User: The target is transcription elongation factor GreAB from Burkholderiales, possibly just one domain of it.

Target sequence: MSTDPSGERLLTELDHVRLNRLLGRHHQPDLDEVLAQTAVVASHEVTADTVTMNSRVEVSELASGRRQILTLCYPQDADPAQARISVLSPAGAALIGRRAGSLVTWQQPGGQVARVHLLRILFQPEASGDYLA

Starting nanobody sequence, numbered sequentially: EVQLVESGGGTVQPGGSLRLSCEVSGTIDRITYMGWDRQAPGKQRELVATIISDGSTGYADSVKGRFAISRDKDKNTVYLEMNNLKPEDTAVYYCDVSVIIRGKGRYADSWGQGTQVTVSS

Folding the sequences together gives this model.
């Protein structure tokens, strides 16, 4: 059975629980849909190429080839000046649970669509043994 | 471990063409991304082209319409076809890959040693 790599998500149990609590207090319909349809695994079972909460990733823009390094975080830790993006943002909701080697898209403010290749995971808490981040 | 063998560089006149190739080998479960970077003298390393596992490609603005990236999944080989070459394309070109190493959960990046491309009149 073939897998649709553009749509598949994988979350750790901890991320799934925390994100559900977050959405109890916020509205983000894209993330709601992710949580309803995602596969969930124990933190020690998540693959090293999966974007988890607090992961640092490298992406490249399809339109320009420009590289960016982003950290995916909870809203209280967001800091655009340090490229720390909230999971509630369009980009954050599009990235959570995706795997390196994926095409990721989201709608930007103003209606334009961002398209990036998710090139690599530079840091994943679970891969470093931090299952409580 | 992952090994890369790059080839295809050389010297051409403006308007010429070259084809770079990069063969990837090692204890690989799967390749998640393959691509090419370049570094010209006195400049920072820049991304040239990417290809991911579903065949989706991306290009730097400076090479769109002139360069084409492709892969041969049977040989774990990525190619960069470079057409209508310009002096500003002169650089060392590096193969760049990201893989999952056989043995579960092991993620690795690898870079080639680079191949020189020189475009001169």
């Amino acid at each position: 059975m073939s897998t649709d790599p553009s749509g598949e998500r994988l979350l750790t149990e901890l991320d799934h629980v925390r994100l559900n609590r977050l959405l109890g207090r916020h509205h983000q319909p894209d993330l709601d849909e992710v949580l309803a349809q995602t596969a969930v695994v124990a933190s020690h079972e998540v693959t090293a190429d999966t974007v988890t909460m607090n992961s640092r990733v490298e992406v490249s823009e399809l339109a320009s080839g420009r590289r960016q390094i982003l950290t995916l975080c909870y809203p209280q830790d967001a800091d655009p000046a340090q490229a720390r993006i909230s999971v509630l943002s369009p980009a954050g909701a599009a990235l959570i649970g995706r795997r390196a080697g994926s095409l990721v898209t989201w709608q930007q403010p103003g209606g334009q669509v961002a398209r990036v290749h998710l090139l690599r995971i530079l840091f994943q808490p679970e891969a470093s043994g931090d299952y409580l981040a | 471990e992952v090994q890369l063998v790059e080839s295809g560089g050389g010297t051409v006149q403006p308007g010429g063409s070259l084809r770079l190739s990069c063969e990837v080998s090692g204890t690989i479960d799967r390749i998640t991304y393959m691509g090419w970077d370049r570094q010209a003298p006195g400049k920072q390393r820049e991304l040239v082209a990417t290809i991911i596992s579903d065949g989706s490609t991306g290009y730097a603005d400076s090479v769109k319409g002139r360069f084409a990236i492709s892969r041969d999944k049977d040989k774990n080989t990525v190619y960069l076809e470079m057409n209508n070459l310009k002096p500003e394309d002169t650089a060392v070109y590096y193969c760049d890959v990201s893989v999952i190493i056989r043995g579960k959960g092991r993620y690795a990046d690898s870079w080639g040693q680079g191949t020189q491309v020189t475009v001169s009149s």

Every structure and binding outcome here is a computational prediction, not a measurement.

The first trial combines the binder edits T50S and D96W. In CDR2, T50 hydrogen-bonds to target H117, while D96 in CDR3 forms salt bridges with target R67 and R120. Is this variant a weaker or stronger partner for the target?

Advisor: Much weaker, the predictions suggest, so the starting design remains the incumbent, the best so far. The variant has no reliable bound arrangement. Replacing a negative charge between arginines with a bulky, neutral ring is a plausible cause, but serine may contribute too.

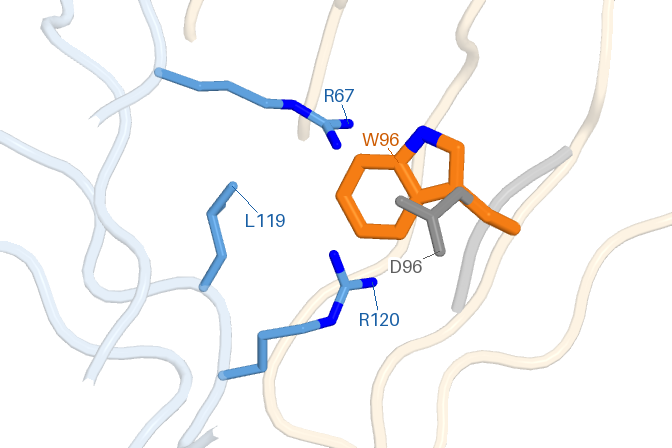
D96W laid onto the earlier pose near target R67, L119 and R120, with the old side chain gray, the new one orange and target residues blue. Here and below, any dashes link polar atoms that lie close in one sampled model; the text counts only contacts that most of the models share.

User: Binder Y107 in CDR3 lies against target D49, R120 and I121 and hydrogen-bonds to the I121 backbone. Does Y107F weaken or strengthen the association?

Advisor: It is predicted to weaken it, and the edit is dropped. Where the variant sits becomes uncertain. Phenylalanine keeps the ring but lacks the hydroxyl, which suggests that the hydrogen bond helps anchor this design.

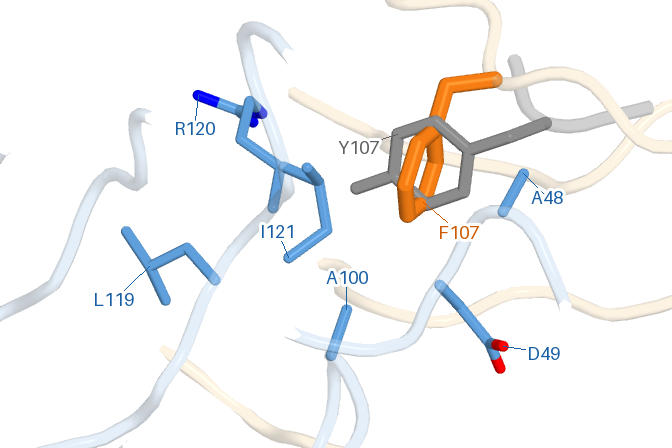
Y107F near target D49, R120 and I121.

User: What's the binding verdict on D96E, at the binder aspartate that pairs with target R67 and R120?

Advisor: Indifferent: no real change in predicted binding, so the incumbent stays. Glutamate makes the same salt bridges. The long, flexible arginines can probably accommodate its extra reach, making charge more important here than exact length.

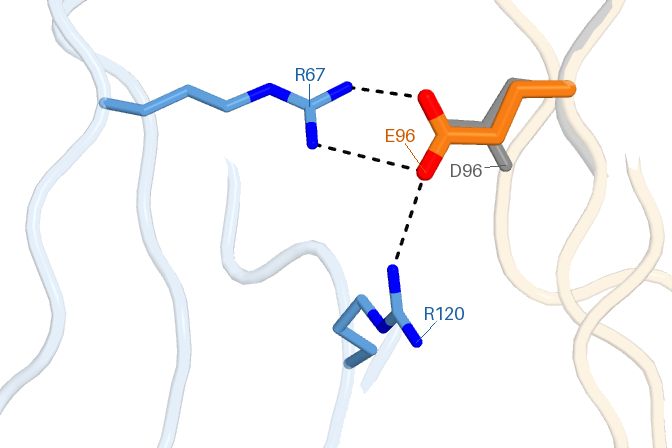
D96E with target R67 and R120.

User: T50D changes only the binder threonine that hydrogen-bonds to target H117. Does that make a weaker or stronger partner?

Advisor: Far weaker, as modelled, and it is set aside. No dependable docking emerges. Aspartate can accept a hydrogen bond, but its charge is costly to shield from water. Like the earlier serine, it also lacks threonine's methyl group, so the site may favor that particular neutral, branched shape.

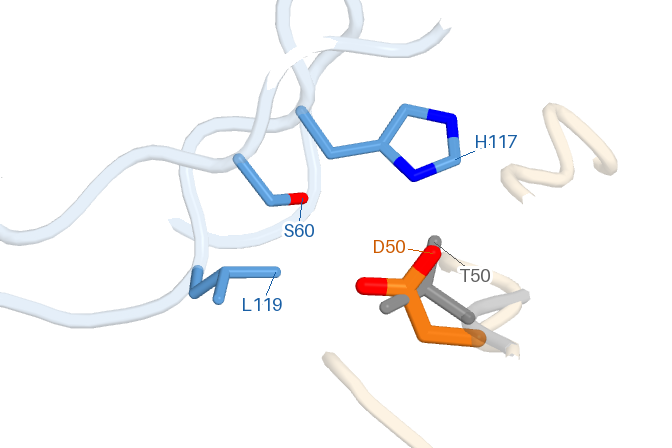
T50D laid onto the earlier pose near target S60, H117 and L119.

User: In CDR1, binder T32 only grazes target D49, A100 and G101. Does T32I weaken or strengthen the association?

Advisor: It weakens the computed association, and the incumbent stands. The binder's placement is now in doubt. Isoleucine is larger and cannot hydrogen-bond through its side chain, so it may crowd this target loop or sit poorly near the charged D49.

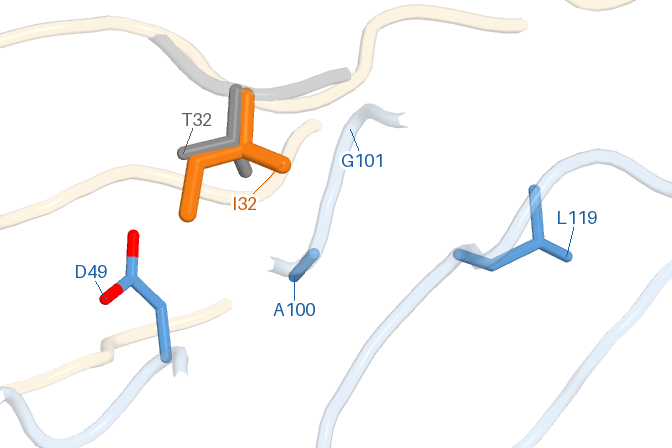
T32I laid onto the earlier pose near target D49, A100 and G101.

User: Next come T32A and Y59M together. Binder T32 has those light contacts, and Y59 in CDR2 makes a backbone-to-backbone hydrogen bond with target G65. What's the verdict?

Advisor: Unfavorable: weaker predicted binding, so neither is kept. The complex cannot be modelled with confidence. Methionine can make the same backbone bond, so that contact does not explain the loss. Tyrosine might support the nanobody's own structure, but its effect cannot be separated from the alanine's.

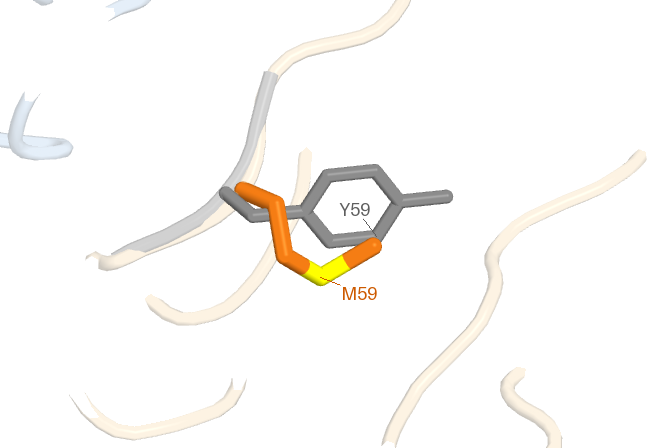
Y59M laid onto the earlier pose, with no target residue near enough to be drawn.

User: D29E and Y33F are both in CDR1. Binder D29 has no lasting contact with the target, and Y33 rests on target L119. Is this variant a weaker or stronger partner?

Advisor: Stronger, it appears from the prediction, and it becomes the incumbent. E29 still makes no consistent contact, while F33 lies against target R120 as well as L119. A ring without a hydroxyl may better suit the leucine and the hydrocarbon stretch of the arginine, though neither edit is tested alone.

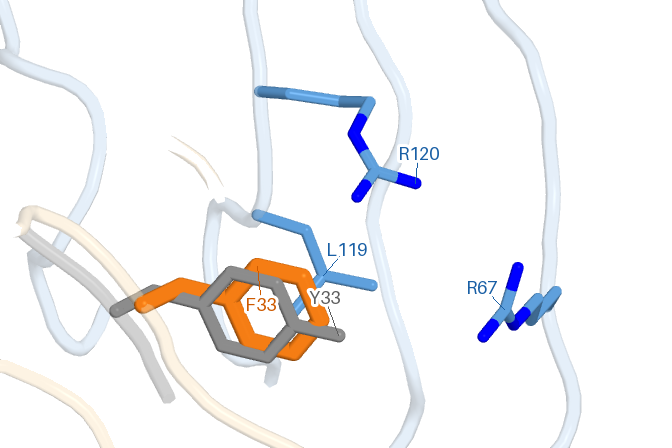
Y33F near target R67, L119 and R120.

User: Binder I52 in CDR2 nestles against target G101, S102, L103 and H117. Does I52L weaken or strengthen the association?

Advisor: It weakens it sharply in the prediction, so isoleucine stays. The variant finds no convincing position on the target. Leucine is the same size and similarly hydrophobic, but branches farther from the backbone. This patch of target strands probably selects for shape as well as greasiness.

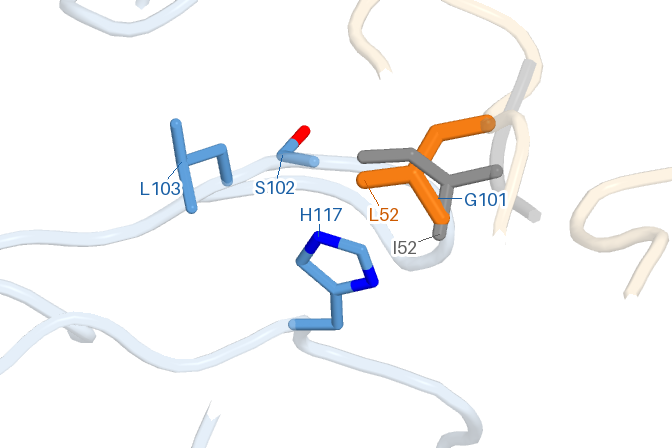
I52L with target G101, S102, L103 and H117.

User: Now T32I is paired with S98K. In the incumbent, binder T32 leans on target A100, and S98 in CDR3 hydrogen-bonds to target R120. What's the verdict?

Advisor: Unfavorable: much weaker modelled binding, and both are discarded. No trustworthy interface is available to inspect. T32I was already unfavorable alone in the starting design, and lysine may add to the trouble by bringing a long, positive side chain up to an arginine.

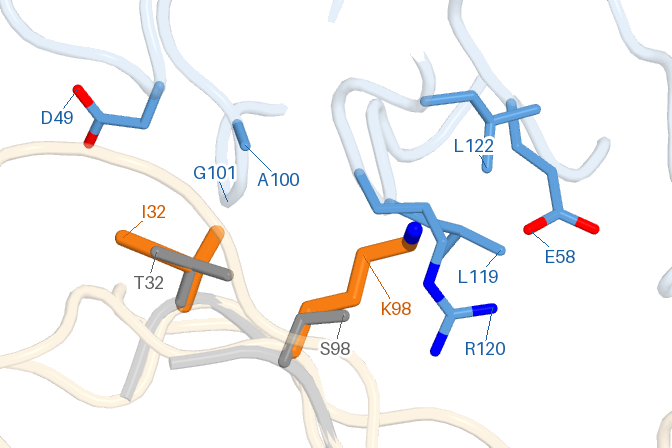
T32I and S98K laid onto the earlier pose near target D49, A100, L119 and R120.

User: I100R and Y107W both alter CDR3. Binder I100 touches target D49, and Y107 still meets D49, R120 and I121, with its hydrogen bond to the I121 backbone. Weaker or stronger partner?

Advisor: Far weaker, by prediction, leaving the incumbent unchanged. The binding arrangement is unresolved. Arginine could in principle pair with D49, but target R99 nearby might repel it. Tryptophan adds bulk and, like phenylalanine, lacks the hydroxyl. Either edit could be responsible.

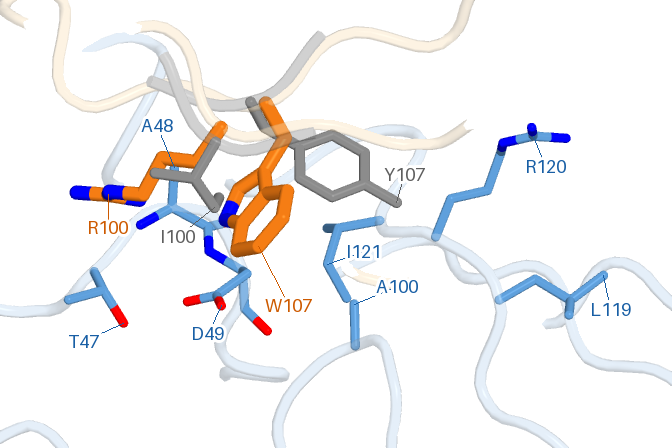
I100R and Y107W laid onto the earlier pose near target D49, R120 and I121.

User: Binder R106, also in CDR3, makes no persistent contact with the target. Does R106Y weaken or strengthen the association?

Advisor: It strengthens the predicted association, giving a new incumbent. Y106 settles against target A48, D49 and I121 and hydrogen-bonds to the I121 backbone. Binder A108 also gains a backbone hydrogen bond to target R120. In exchange, binder S56 stops packing against target H117, and R120 loses its hydrogen bond with binder S98 and its packing with Y107.

Tyrosine seems to take over the role of its neighbor Y107. Removing a positive charge may also help against this arginine-rich face.

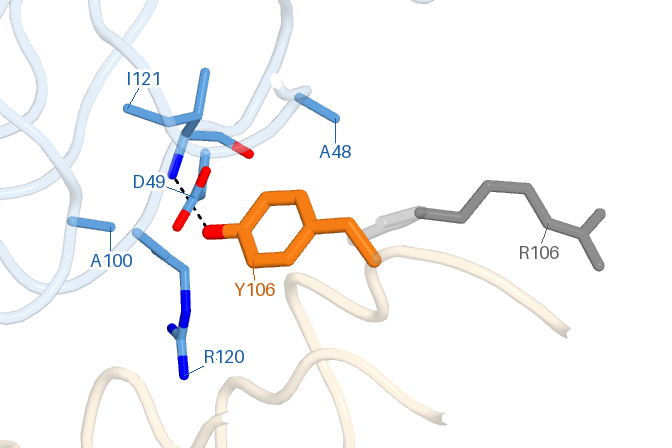
R106Y near target A48, D49, R120 and I121.

User: What's the binding verdict on T32G, at the binder threonine resting against target A100?

Advisor: Favorable: stronger computed binding, and the edit is carried forward. G32 only brushes target A100 and G101, while binder S98 gains a hydrogen bond to the backbone of target L119. Having no side chain may let CDR1 bend or sit closer. That fits the loss with isoleucine, although alanine did not help when paired with Y59M, so glycine's flexibility could matter as much as its size.

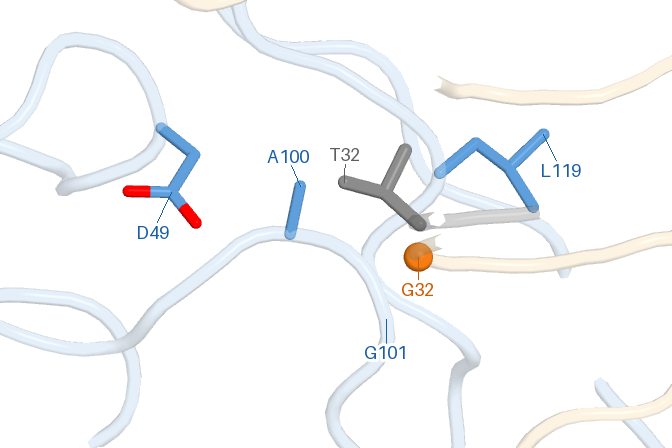
T32G near target D49, A100, G101 and L119.

User: Binder G58 in CDR2 is just within reach of target L62 and H117. Is the G58R variant a weaker or stronger partner?

Advisor: Much weaker, the modelling indicates, so glycine is retained. The variant cannot be placed with any certainty. Glycine's faint contacts may conceal a tight space, with little room for a long, charged side chain where the binder runs alongside the target.

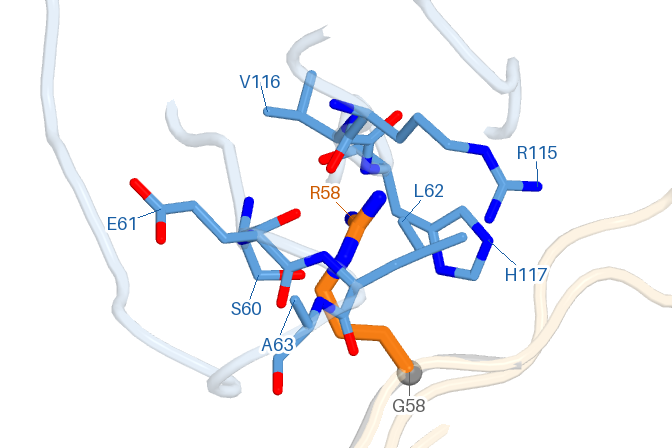
G58R laid onto the earlier pose near target L62, R115 and H117.

User: The next trial joins I52T and Y107L. Binder I52 sits against target G101, S102, L103 and H117, whereas Y107 no longer holds a regular contact. Does the pair weaken or strengthen the association?

Advisor: It is expected to weaken it greatly, and the incumbent stays. No clear binding mode emerges. Threonine branches like isoleucine but is smaller and polar, so it may cover that patch poorly. Together with I52L, this hints that both shape and hydrophobic bulk matter, though Y107L could also disturb CDR3.

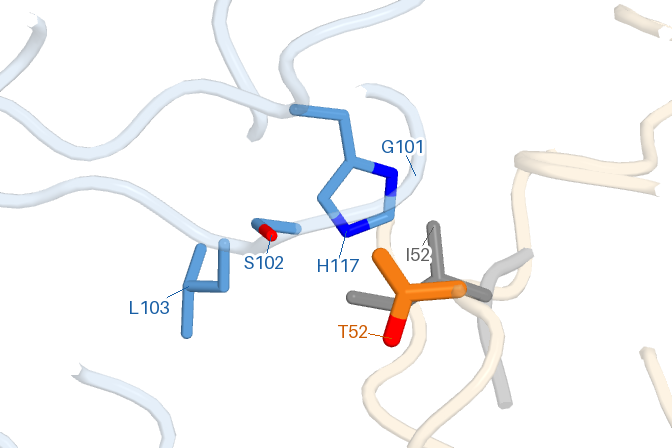
I52T with target G101, S102, L103 and H117.

User: In CDR3, I100L comes with A108S. Binder I100 lies against target D49, and A108 by now has no stable target contact. What's the verdict?

Advisor: Favorable: stronger predicted binding, and this variant is the new incumbent. L100 keeps the D49 contact and also reaches target T47, while S108 stays without a consistent partner. Leucine's more distant branch may cover this loop better, but an indirect contribution from serine cannot be excluded.

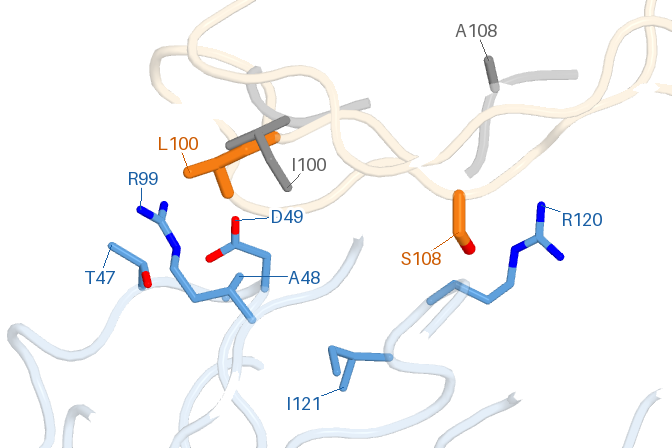
I100L and A108S near target T47, D49, R120 and I121.

User: In this incumbent, binder Y106 only skims target A48. Is Y106H a weaker or stronger partner?

Advisor: Far weaker, according to the prediction, so tyrosine stays. The variant has no well-defined place on the target. Such a light contact does not explain so large a loss. Tyrosine may help shape CDR3 in a way that neither the smaller, more polar histidine nor the original arginine can.

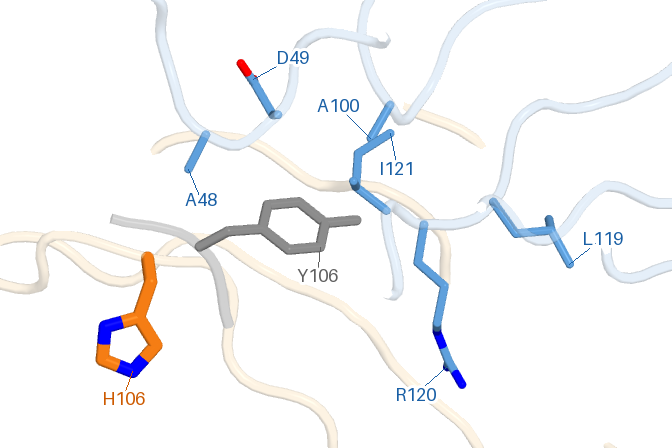
Y106H near target A48, D49, R120 and I121.

User: Which design is best overall, and what does this target want from a binder?

Advisor: The best carries D29E, T32G, Y33F, I100L, R106Y and A108S. It is predicted to bind far better than the starting design, with a confidently modelled interface.

Final sequence: EVQLVESGGGTVQPGGSLRLSCEVSGTIERIGFMGWDRQAPGKQRELVATIISDGSTGYADSVKGRFAISRDKDKNTVYLEMNNLKPEDTAVYYCDVSVLIRGKGYYSDSWGQGTQVTVSS

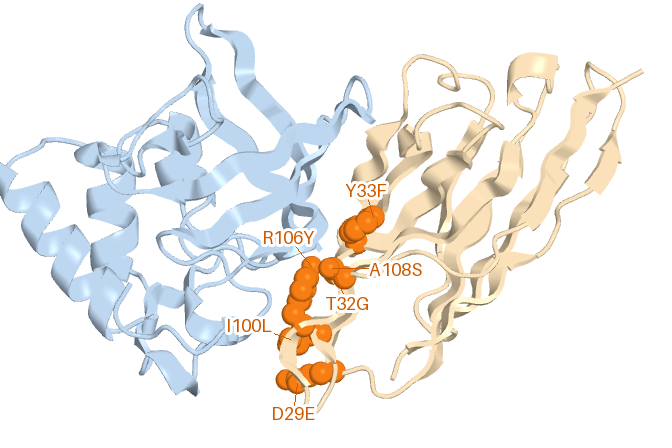
The whole final complex, with the target pale blue, the binder pale orange and the side chains that differ from the start as orange spheres.

The predictions favor negative charge facing target R67 and R120. Aspartate or glutamate serves at binder position 96, and framework D37 also pairs with R67. Binder R30 supplies the opposite charge for target D49.

Along the target's strands, they favor a close fit: isoleucine at binder 52 against G101 through L103 and H117, neutral T50 hydrogen-bonding to H117, and a small residue such as glycine at 58. Binder S56 and S98 add hydrogen bonds to target H117 and the L119 backbone. Binder L47, Y59, D61 and K64 hold the target's L62 to R67 stretch, largely through backbone hydrogen bonds and packing, and remain mostly untested.

Elsewhere, they favor glycine at binder 32 and tyrosine at 106, despite their light final contacts. Phenylalanine at 33 against target L119 and R120, and leucine at 100 against target T47 and D49, are also preferred, though each arrives with a second edit.

The predictions argue against aspartate at binder 50, extra bulk at 32 or 58, histidine at 106 and, less certainly, positive charges at 98 or 100. Even conservative edits call for care, since I52L and Y107F each lower predicted binding.